# Heat-shock protein HslJ and a nanobody: stepwise mutations at the interface

The target is heat-shock protein HslJ from Algimonas, possibly one domain of it.

Target sequence: MIGRVVGSLVLMVALGACQKAISHAANRPLATLAGTEWGPIQGGVDQFVAFKSEGEVVGSGGCNNFFGSFTQNGRLITFGPLASTKKACPPPIMDAERDFLQLLEQVRAVDATFKELTLYGEDNQVLTTLRRRDWD

Starting nanobody, numbered sequentially along the chain: EVQLVESGGGLVQPGGSLRLSCVGSGRIDSNYVMGWYRQAPGQEPEFLARIGLLDITEYADSVKGRFTISRDLAKSTVYLQMDYLKPEDTAVYYCNARRLFQTDPAWGQGTQVTVSS

Predicted starting complex, target first:
């Protein structure tokens, strides 16, 4: 974060121990996502995933609401089994919902800015980018 | 807007194989979901297969194990390999394509498959 501070210190090896704690991204607290809600940038239906405190997730696939759990260790994240309501909607809406739920199942890591959440699958491949929608 | 054209249909004997192709105009990338459907005379349209995120595939139970969907994004093309064809597979076969999370796919005009001895 402060590259100028590191430049002042000649002891690069000594900084390694402090930077191990700071650069250990897998240990970022769950609270970095808590209270945030994210959805597709251009979706055909109202879809979102909302991160709650204590590893709970809720959202909508466009037709049905879903809820369940997630585990997070820094940027590493996995959704647990998601339960959903069982409403029937027209096939195009059900297809879009299937896309969204399949996306969540594939997620293994995230990277968040203040307005975009990038979702990564296995092997660190980008799946998609969601937009924050709980803004104000 | 994507335009889609199917090809590869025709007459085949029971137990035979066909490979359908569907070529898209314009750019089709990994953010598209592509699928195959069919409709026989007097029947409702039937979902067969789709390929989407991470090339994850899904199949209708009626064709699982006999049909294989695949795609070549560099050619903007999706394929349906159909093996062990039966007379009840006789239909017009359609492909479609849509962006992930969208509800309005583009459709091809269809290609006829006839399975008859």
């Amino acid at each position: 974060m402060i590259g100028r501070v590191v430049g002042s210190l000649v002891l690069m090896v000594a900084l390694g121990a402090c930077q191990k704690a700071i650069s250990h991204a897998a240990n970022r607290p769950l609270a970095t996502l808590a209270g945030t809600e994210w959805g597709p940038i251009q979706g055909g239906v109202d879809q979102f995933v909302a991160f709650k405190s204590e590893g709970e997730v809720v959202g909508s696939g466009g037709c049905n609401n879903f809820f369940g759990s997630f585990t997070q260790n820094g940027r590493l994240i996995t959704f647990g089994p998601l339960a959903s309501t069982k409403k029937a909607c027209p096939p195009p809406i059900m297809d879009a919902e299937r896309d969204f739920l399949q996306l969540l199942e594939q997620v293994r890591a995230v990277d968040a800015t203040f307005k975009e959440l990038t979702l990564y699958g296995e092997d660190n491949q980008v799946l998609t980018t969601l937009r924050r929608r709980d803004w104000d | 807007e994507v335009q889609l054209v199917e090809s590869g249909g025709g007459l085949v004997q029971p137990g035979g194989s066909l490979r359908l192709s569907c070529v898209g105009s314009g750019r089709i990338d990994s953010n598209y979901v592509m699928g195959w459907y069919r409709q026989a005379p007097g029947q409702e349209p039937e979902f067969l297969a789709r390929i989407g995120l991470l090339d994850i595939t899904e199949y209708a139970d009626s064709v699982k194990g006999r049909f294989t969907i695949s795609r070549d994004l560099a050619k903007s093309t999706v394929y349906l390999q159909m093996d062990y064809l039966k007379p009840e597979d006789t239909a017009v076969y359609y492909c479609n394509a849509r962006r992930l999370f969208q509800t309005d796919p583009a459709w091809g005009q269809g290609t006829q498959v006839t399975v008859s001895s």

Every structure and every outcome below is computed rather than measured; none has been tested by experiment.

## Step 1: Arg50 to Asn and Arg98 to His

Both mutations replace arginines of the binder. Arg50, in CDR2, forms a salt bridge with target Asp95 and also lies near the like charge of target Arg98. The binder's own Arg98, in CDR3, packs against target Asp95 and forms a salt bridge with target Asp99.

The result is a large predicted loss, and the starting design remains the template. The model no longer places the variant on the target with confidence, so there are no new contacts to read. A likely reason is charge: Asn is neutral and His mostly so, which leaves the acidic pair Asp95 and Asp99 poorly matched.

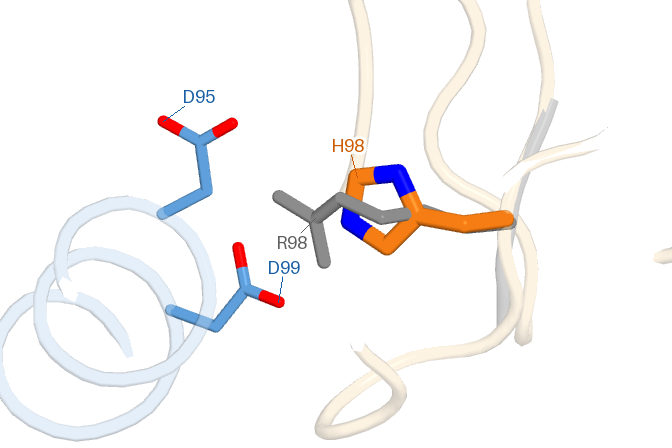
Close-up of Arg98 to His, laid onto the earlier design's pose, with the old side chain gray, the new one orange, and target residues Asp95 and Asp99 blue. These views use one predicted model apiece and draw its polar contacts as dashes; a bond that most other predictions lack is treated as absent in the text.

## Step 2: Leu53 to Ile and Thr103 to Arg

Leu53, in CDR2, packs on target Leu103, in a helix. Thr103, in CDR3, packs on target Gly44 and Pro92.

The model predicts a plain gain, and both mutations enter the template. Ile53 keeps the contact with Leu103, while Arg103 now packs on target Val45 and Ile93. Elsewhere, Val33 gains a contact with target Asp99, the binder's Arg98 with Ala96, and Leu100 with Leu103. The gain comes despite the loss of two salt bridges, Arg50 with target Asp95 and Glu58 with target Arg98. Arginine's long side chain probably offers more surface to Val45 and Ile93 than threonine can, but the step does not separate the two mutations.

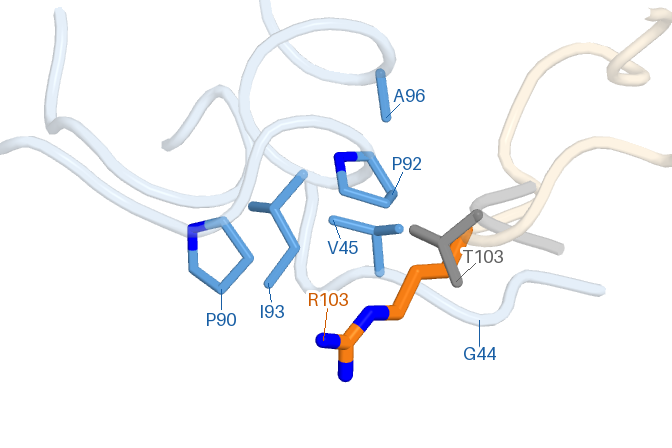
Close-up of Thr103 to Arg, with target residues Gly44, Val45, Pro90, Pro92, Ile93 and Ala96.

## Step 3: Arg98 to Ile and Gln102 to Leu

Both positions are in CDR3. In the template, the side chain of Arg98 hydrogen-bonds to the backbone of target Asp95, packs on Ala96 and forms a salt bridge with Asp99, although target Arg98 is a like charge nearby. Gln102 makes only loose contact with the target loop from Gln42 to Val45, and with Ala96.

This pair brings a large predicted loss, and the template stands. No reliable placement emerges for the variant. Isoleucine has no charge to pair with Asp99 and cannot hydrogen-bond through its side chain, which probably matters here. The part played by Leu102 remains unclear.

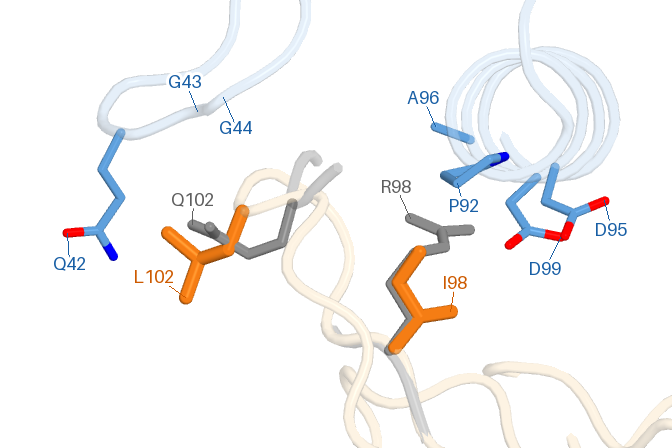
Close-up of Arg98 to Ile and Gln102 to Leu, laid onto the earlier design's pose, with target residues including Gln42, Gly43, Asp95 and Asp99.

## Step 4: Leu100 to Ile and Phe101 to Trp

These neighbors in CDR3 both face the target. Leu100 packs on target Asp99 and Leu103. Phe101 packs on target Pro40, Phe100, Thr128 and Leu130, and its backbone hydrogen-bonds with the backbone of Gly44.

Predicted binding falls sharply, so neither mutation is kept. The model loses confidence in how the complex fits together. Tryptophan is aromatic like phenylalanine but larger, and its extra bulk may not fit among so many neighbors. Since Leu100 changes too, the loss cannot be assigned to Trp101 alone.

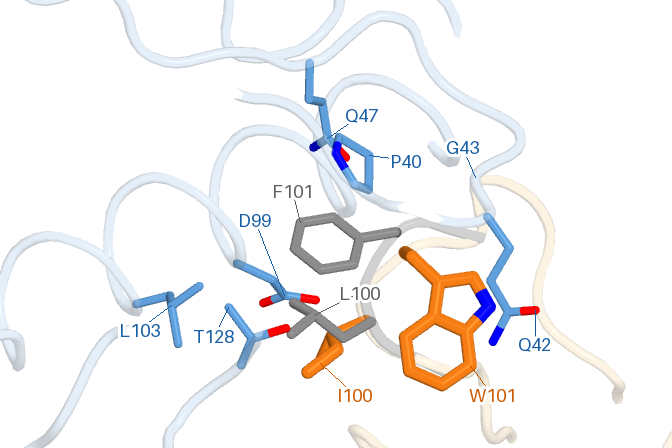
Close-up of Leu100 to Ile and Phe101 to Trp, laid onto the earlier design's pose, with target residues including Pro40, Asp99, Leu103 and Thr128.

## Step 5: Asn31 to Lys and Val33 to Ile

Here the mutations move to CDR1. Asn31 sits at the edge of target Leu127, with little real contact, and Val33 packs on target Asp99.

A large predicted loss follows, and the template is unchanged. Again the variant has no trustworthy pose. Lysine's charge has nothing obvious to gain beside the hydrophobic Leu127, but the modest contacts at these two positions do not explain a loss of this size.

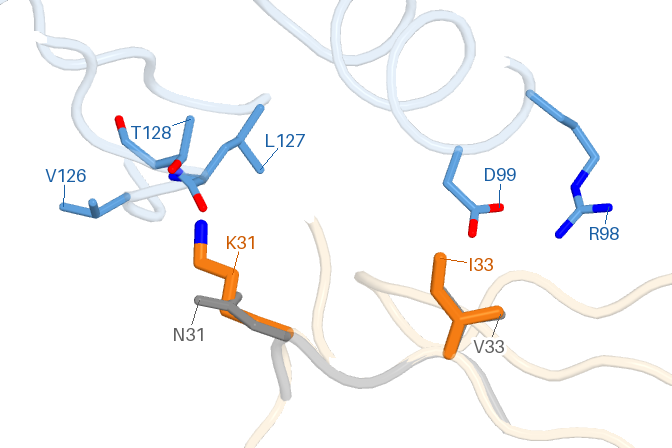
Close-up of Asn31 to Lys and Val33 to Ile, laid onto the earlier design's pose, with target residues Arg98, Asp99, Val126, Leu127 and Thr128.

## Step 6: Glu58 to Asp and Arg103 to Thr

Glu58, in CDR2, hydrogen-bonds to target Gln102. Arg103, in CDR3, packs on target Val45 and Ile93; its mutation restores the starting residue.

The outcome is a plain predicted loss, and the template is retained. Asp58 keeps only a marginal contact with target Arg98, and Thr103 packs on Pro92. The binder's Arg50 regains its salt bridge with target Asp95, its Arg98 packs on Asp95, and Phe101 packs on Leu103. In exchange, Val33 loses Asp99, Arg98 loses Ala96 and Leu100 loses Leu103. Both new side chains are shorter than the old ones, which probably limits their reach.

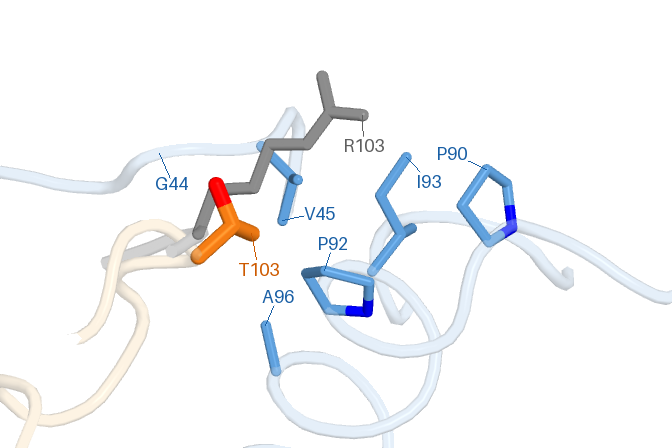
Close-up of Arg103 to Thr, with target residues Gly44, Val45, Pro90, Pro92, Ile93 and Ala96.

## Step 7: Glu58 to Ser and Pro105 to Leu

Glu58 again starts from its hydrogen bond to target Gln102. Pro105, toward the end of CDR3, has no steady contact with the target.

The prediction is a large loss, and the template carries on as before. The variant cannot be positioned with any certainty. Serine is shorter than glutamate and uncharged, so it probably cannot replace the contact with Gln102. Nothing in the contacts shows what Leu105 contributes.

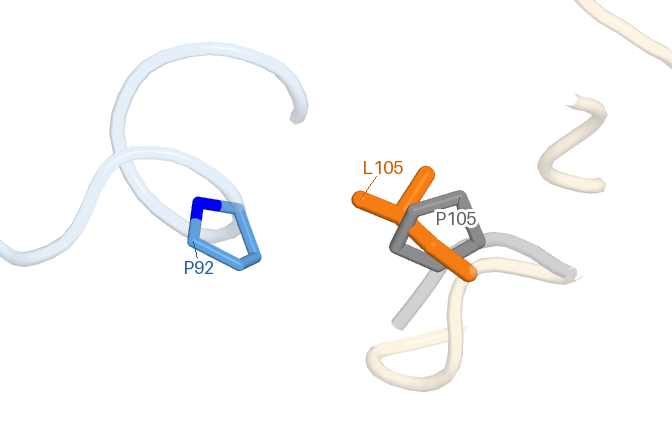
Close-up of Pro105 to Leu, laid onto the earlier design's pose, with target residue Pro92.

## Step 8: Phe101 to Asn and Arg103 to Leu

In CDR3, Phe101 packs on target Pro40, Phe100, Thr128 and Leu130 and shares a backbone hydrogen bond with Gly44. Arg103 packs on target Val45 and Ile93.

Both mutations are dropped after a large predicted loss. The modelled complex is too uncertain to interpret. Asparagine is small and polar, a poor substitute for an aromatic ring in largely hydrophobic surroundings. Leu103 may add to the loss, but this pairing cannot show it.

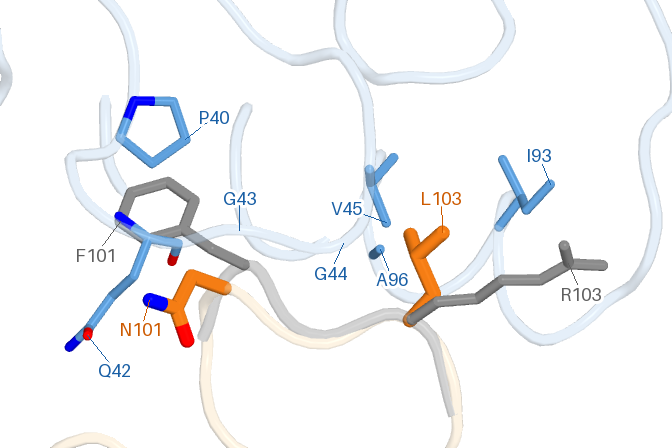
Close-up of Phe101 to Asn and Arg103 to Leu, laid onto the earlier design's pose, with target residues including Pro40, Gly44, Val45 and Ile93.

## Step 9: Arg50 to Gln and Leu100 to His

In the template, Arg50 of CDR2 no longer pairs with an acid; it packs on target Arg98, a like charge. Leu100 of CDR3 packs on target Asp99 and Leu103.

The change costs the design heavily in the prediction, and the template holds. No dependable pose is found. Histidine is more polar than leucine and probably suits Leu103 less well. The loss of Arg50 is harder to explain, because removing a like charge might have been expected to help.

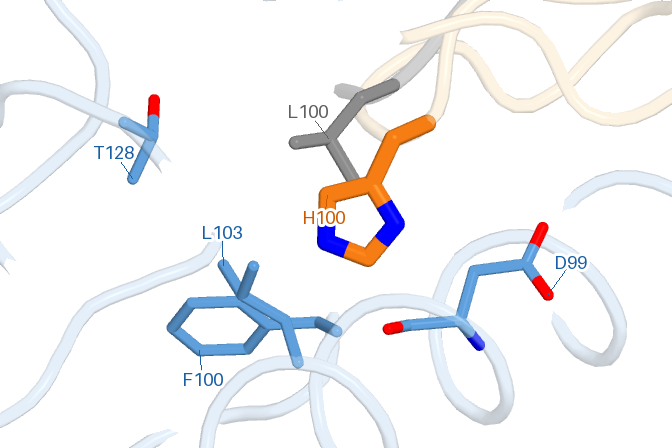
Close-up of Leu100 to His, laid onto the earlier design's pose, with target residues Asp99, Phe100, Leu103 and Thr128.

## Step 10: Leu100 to Met and Arg103 to Gly

Leu100 packs on target Asp99 and Leu103, and Arg103 on target Val45 and Ile93. Both mutations are in CDR3.

Another large loss is predicted, and the template does not change. The model gives no firm account of how the variant would sit. Glycine has no side chain with which to cover Val45 and Ile93, a likely part of the cause. Methionine remains hydrophobic, so its share is uncertain.

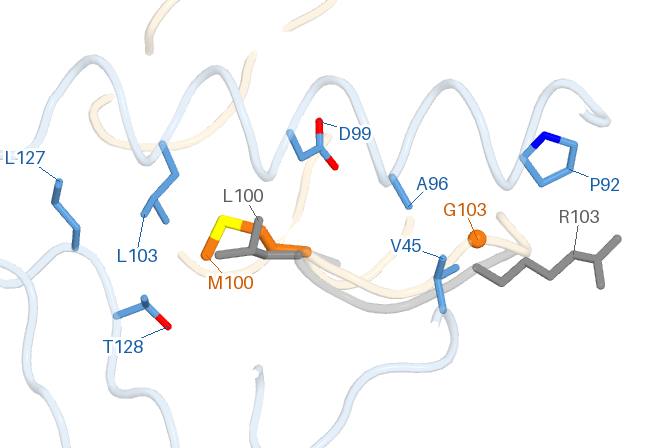
Close-up of Leu100 to Met and Arg103 to Gly, with target residues including Val45, Pro92, Asp99 and Leu103.

## Step 11: Val33 to Thr and Gln102 to Met

Val33, in CDR1, packs on target Asp99. Gln102, in CDR3, lies loosely against the target loop from Gln42 to Val45, and near Ala96.

The two mutations together give a plain predicted gain, and both join the template. Thr33 now hydrogen-bonds to Asp99, Met102 packs on Gln42 and Gly43, and Ile53 adds a contact with Leu127. Threonine is close to valine in size but has a hydroxyl group, which probably suits the acidic Asp99 better. How much each mutation contributes is not resolved.

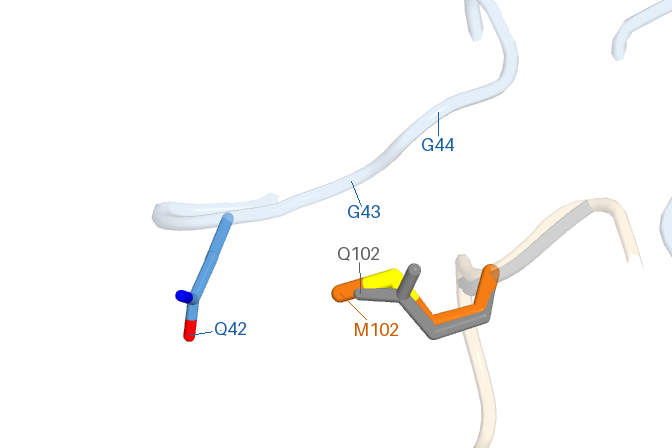
Close-up of Gln102 to Met, with target residues Gln42, Gly43 and Gly44.

## Step 12: Thr33 to Val and Arg103 to Thr

Each mutation restores a starting residue. Thr33 hydrogen-bonds to target Asp99, and Arg103 packs on target Val45 and Ile93.

The prediction is a large loss, and the template keeps Thr33 and Arg103. Val33 only grazes Asp99, while Thr103 packs on Gly44, Pro92 and Ile93. Glu58 regains its salt bridge with target Arg98, but Asn31 loses a hydrogen bond to the backbone of Leu127, Leu100 loses Leu103 and Phe101 loses Leu130. Valine's side chain cannot hydrogen-bond to Asp99, which probably contributes.

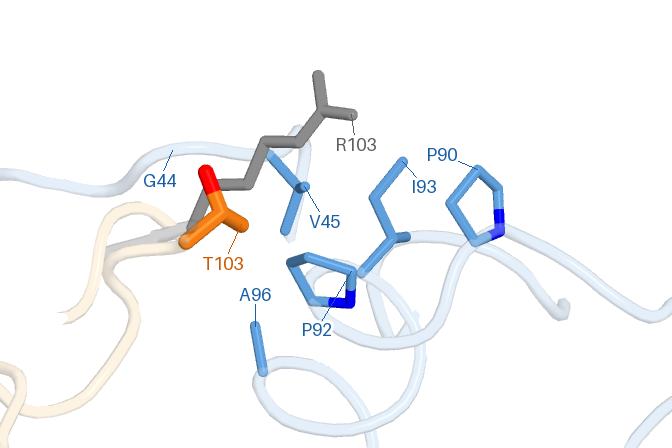
Close-up of Arg103 to Thr, with target residues Gly44, Val45, Pro90, Pro92, Ile93 and Ala96.

## Step 13: Arg98 to Asn and Arg103 to Tyr

The binder's Arg98 forms a salt bridge with target Asp99, hydrogen-bonds to the backbone of Asp95 and packs on Asp95 and Ala96, with target Arg98 a like charge nearby. Arg103 packs on target Val45 and Ile93.

Predicted binding drops by a large margin, and both arginines stay in the template. Asn98 is left with a faint contact to Pro92. Tyr103 packs on Gly44, Val45, Pro92 and Ile93, and Pro105 also gains Pro92, yet Asn31 loses its hydrogen bond to Leu127 and Ile53 its packing there. The missing charge at position 98 is the likeliest reason, since Tyr103 touches more residues than Arg103 did.

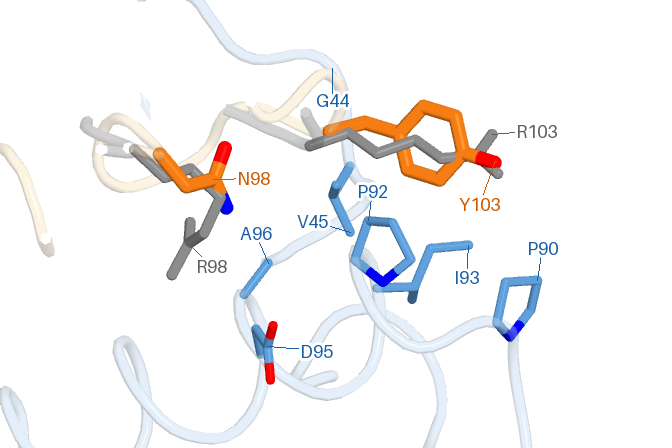
Close-up of Arg98 to Asn and Arg103 to Tyr, with target residues including Val45, Ile93, Asp95 and Ala96.

## Step 14: Ile53 to Phe and Leu54 to Phe

These CDR2 neighbors are both hydrophobic. Ile53 packs on target Leu103 and Leu127, Leu54 on target Gln106 and Leu127.

A large predicted loss results, and the template is kept. Phe53 packs on Asp99 and Leu103 but gives up Leu127; Phe54 keeps both of its contacts and adds Gly121. Leu100 loses Asp99. Two bulky rings side by side may crowd the site, though the contacts alone do not account for so large a loss.

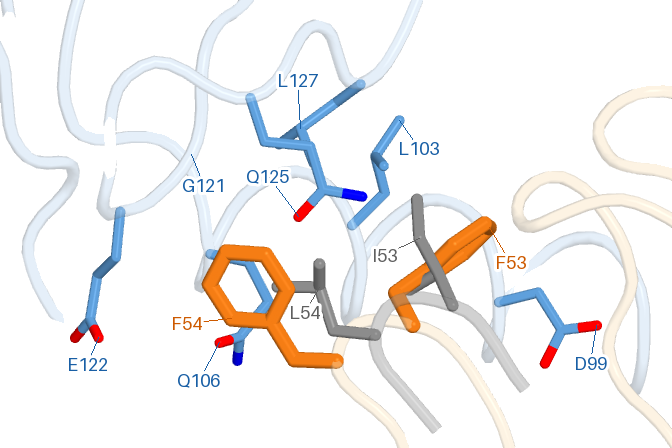
Close-up of Ile53 to Phe and Leu54 to Phe, with target residues including Asp99, Leu103, Gln106 and Leu127.

## Step 15: Asn31 to Met and Met102 to Gln

The side chain of Asn31 hydrogen-bonds to the backbone of target Leu127. Met102 packs on target Gln42 and Gly43; its mutation restores the starting glutamine.

The model predicts a large loss, and neither mutation is adopted. It cannot settle on a pose. Methionine's side chain is a poor replacement for asparagine's in a hydrogen bond, which may be part of the reason, but the return to Gln102 could matter as well.

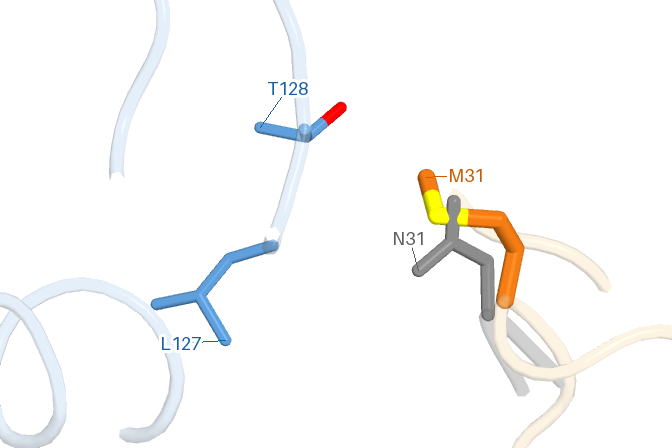
Close-up of Asn31 to Met, laid onto the earlier design's pose, with target residues Leu127 and Thr128.

## Step 16: Asn31 to Ser and Ile53 to Val

Asn31 starts from the same hydrogen bond to the backbone of target Leu127, and Ile53 from its packing on target Leu103 and Leu127.

This too is a large predicted loss, and the template is not altered. The variant's position on the target is left unresolved. Serine and valine are each smaller than the residues they replace, so both may fall short of Leu127, though the size of the loss is surprising for such modest changes.

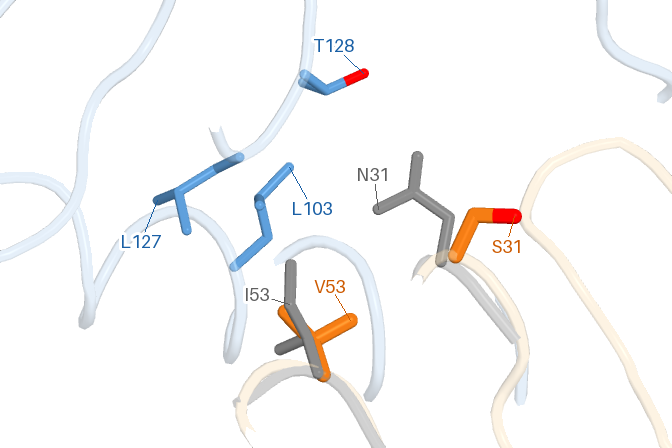
Close-up of Asn31 to Ser and Ile53 to Val, laid onto the earlier design's pose, with target residues Leu103, Leu127 and Thr128.

## The final design

The best design is the template from step 11. It carries Val33 to Thr, Leu53 to Ile, Gln102 to Met and Thr103 to Arg, and it is predicted to be a large improvement on the start, with moderate confidence in its interface.

Final sequence: EVQLVESGGGLVQPGGSLRLSCVGSGRIDSNYTMGWYRQAPGQEPEFLARIGILDITEYADSVKGRFTISRDLAKSTVYLQMDYLKPEDTAVYYCNARRLFMRDPAWGQGTQVTVSS

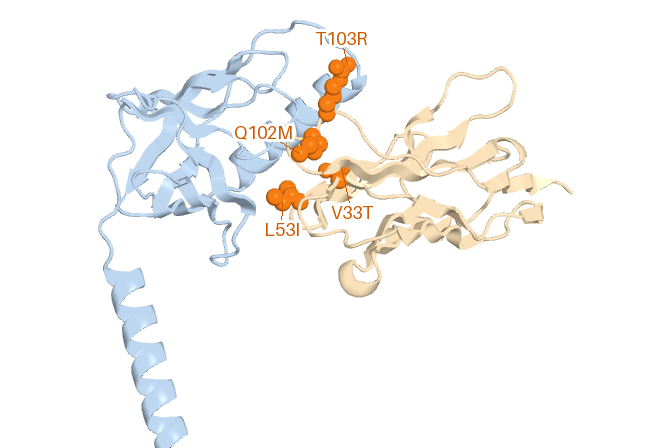
The whole final complex, with the target pale blue, the binder pale orange, and the side chains that differ from the start shown as orange spheres.

## What this target wants from a binder

The predictions favor a binder whose CDR3 carries most of the interface. At position 98 they favor arginine, facing target Asp95 and Asp99: His, Ile and Asn all come with large losses, each alongside a second mutation. Position 101 seems to want phenylalanine, set among Pro40, Phe100, Leu103, Thr128 and Leu130, since neither the larger Trp nor the small, polar Asn is tolerated in the pairs tried. Leucine is favored at position 100, beside Asp99 and Leu103; Ile, His and Met all appear in losing pairs.

At position 103, a long arginine over Val45 and Ile93 is the best choice seen. Thr, Leu, Gly and Tyr all accompany losses, and the result for Tyr suggests that touching more residues is not enough. Methionine at 102 is favored over glutamine against Gln42 and Gly43, but always with another change in the same step.

CDR1 and CDR2 play supporting roles. Threonine at 33 suits Asp99 better than valine in the pairs tried, and asparagine at 31, bonded to the backbone of Leu127, is not matched by Lys, Met or Ser. Position 53 favors isoleucine on Leu103 and Leu127, with Phe and Val both in losing pairs. Leu54 is best left as it is, and so is Glu58, where shorter side chains come with losses. Arg50 is also worth keeping, although its contacts do not say why.

What the predictions advise against is removing the positive charge opposite Asp95 and Asp99, changing the size of the aromatic residue at 101, or trading Arg103 for a regained salt bridge elsewhere. Because every step changes two residues at once, these preferences belong to combinations first and to single positions only tentatively.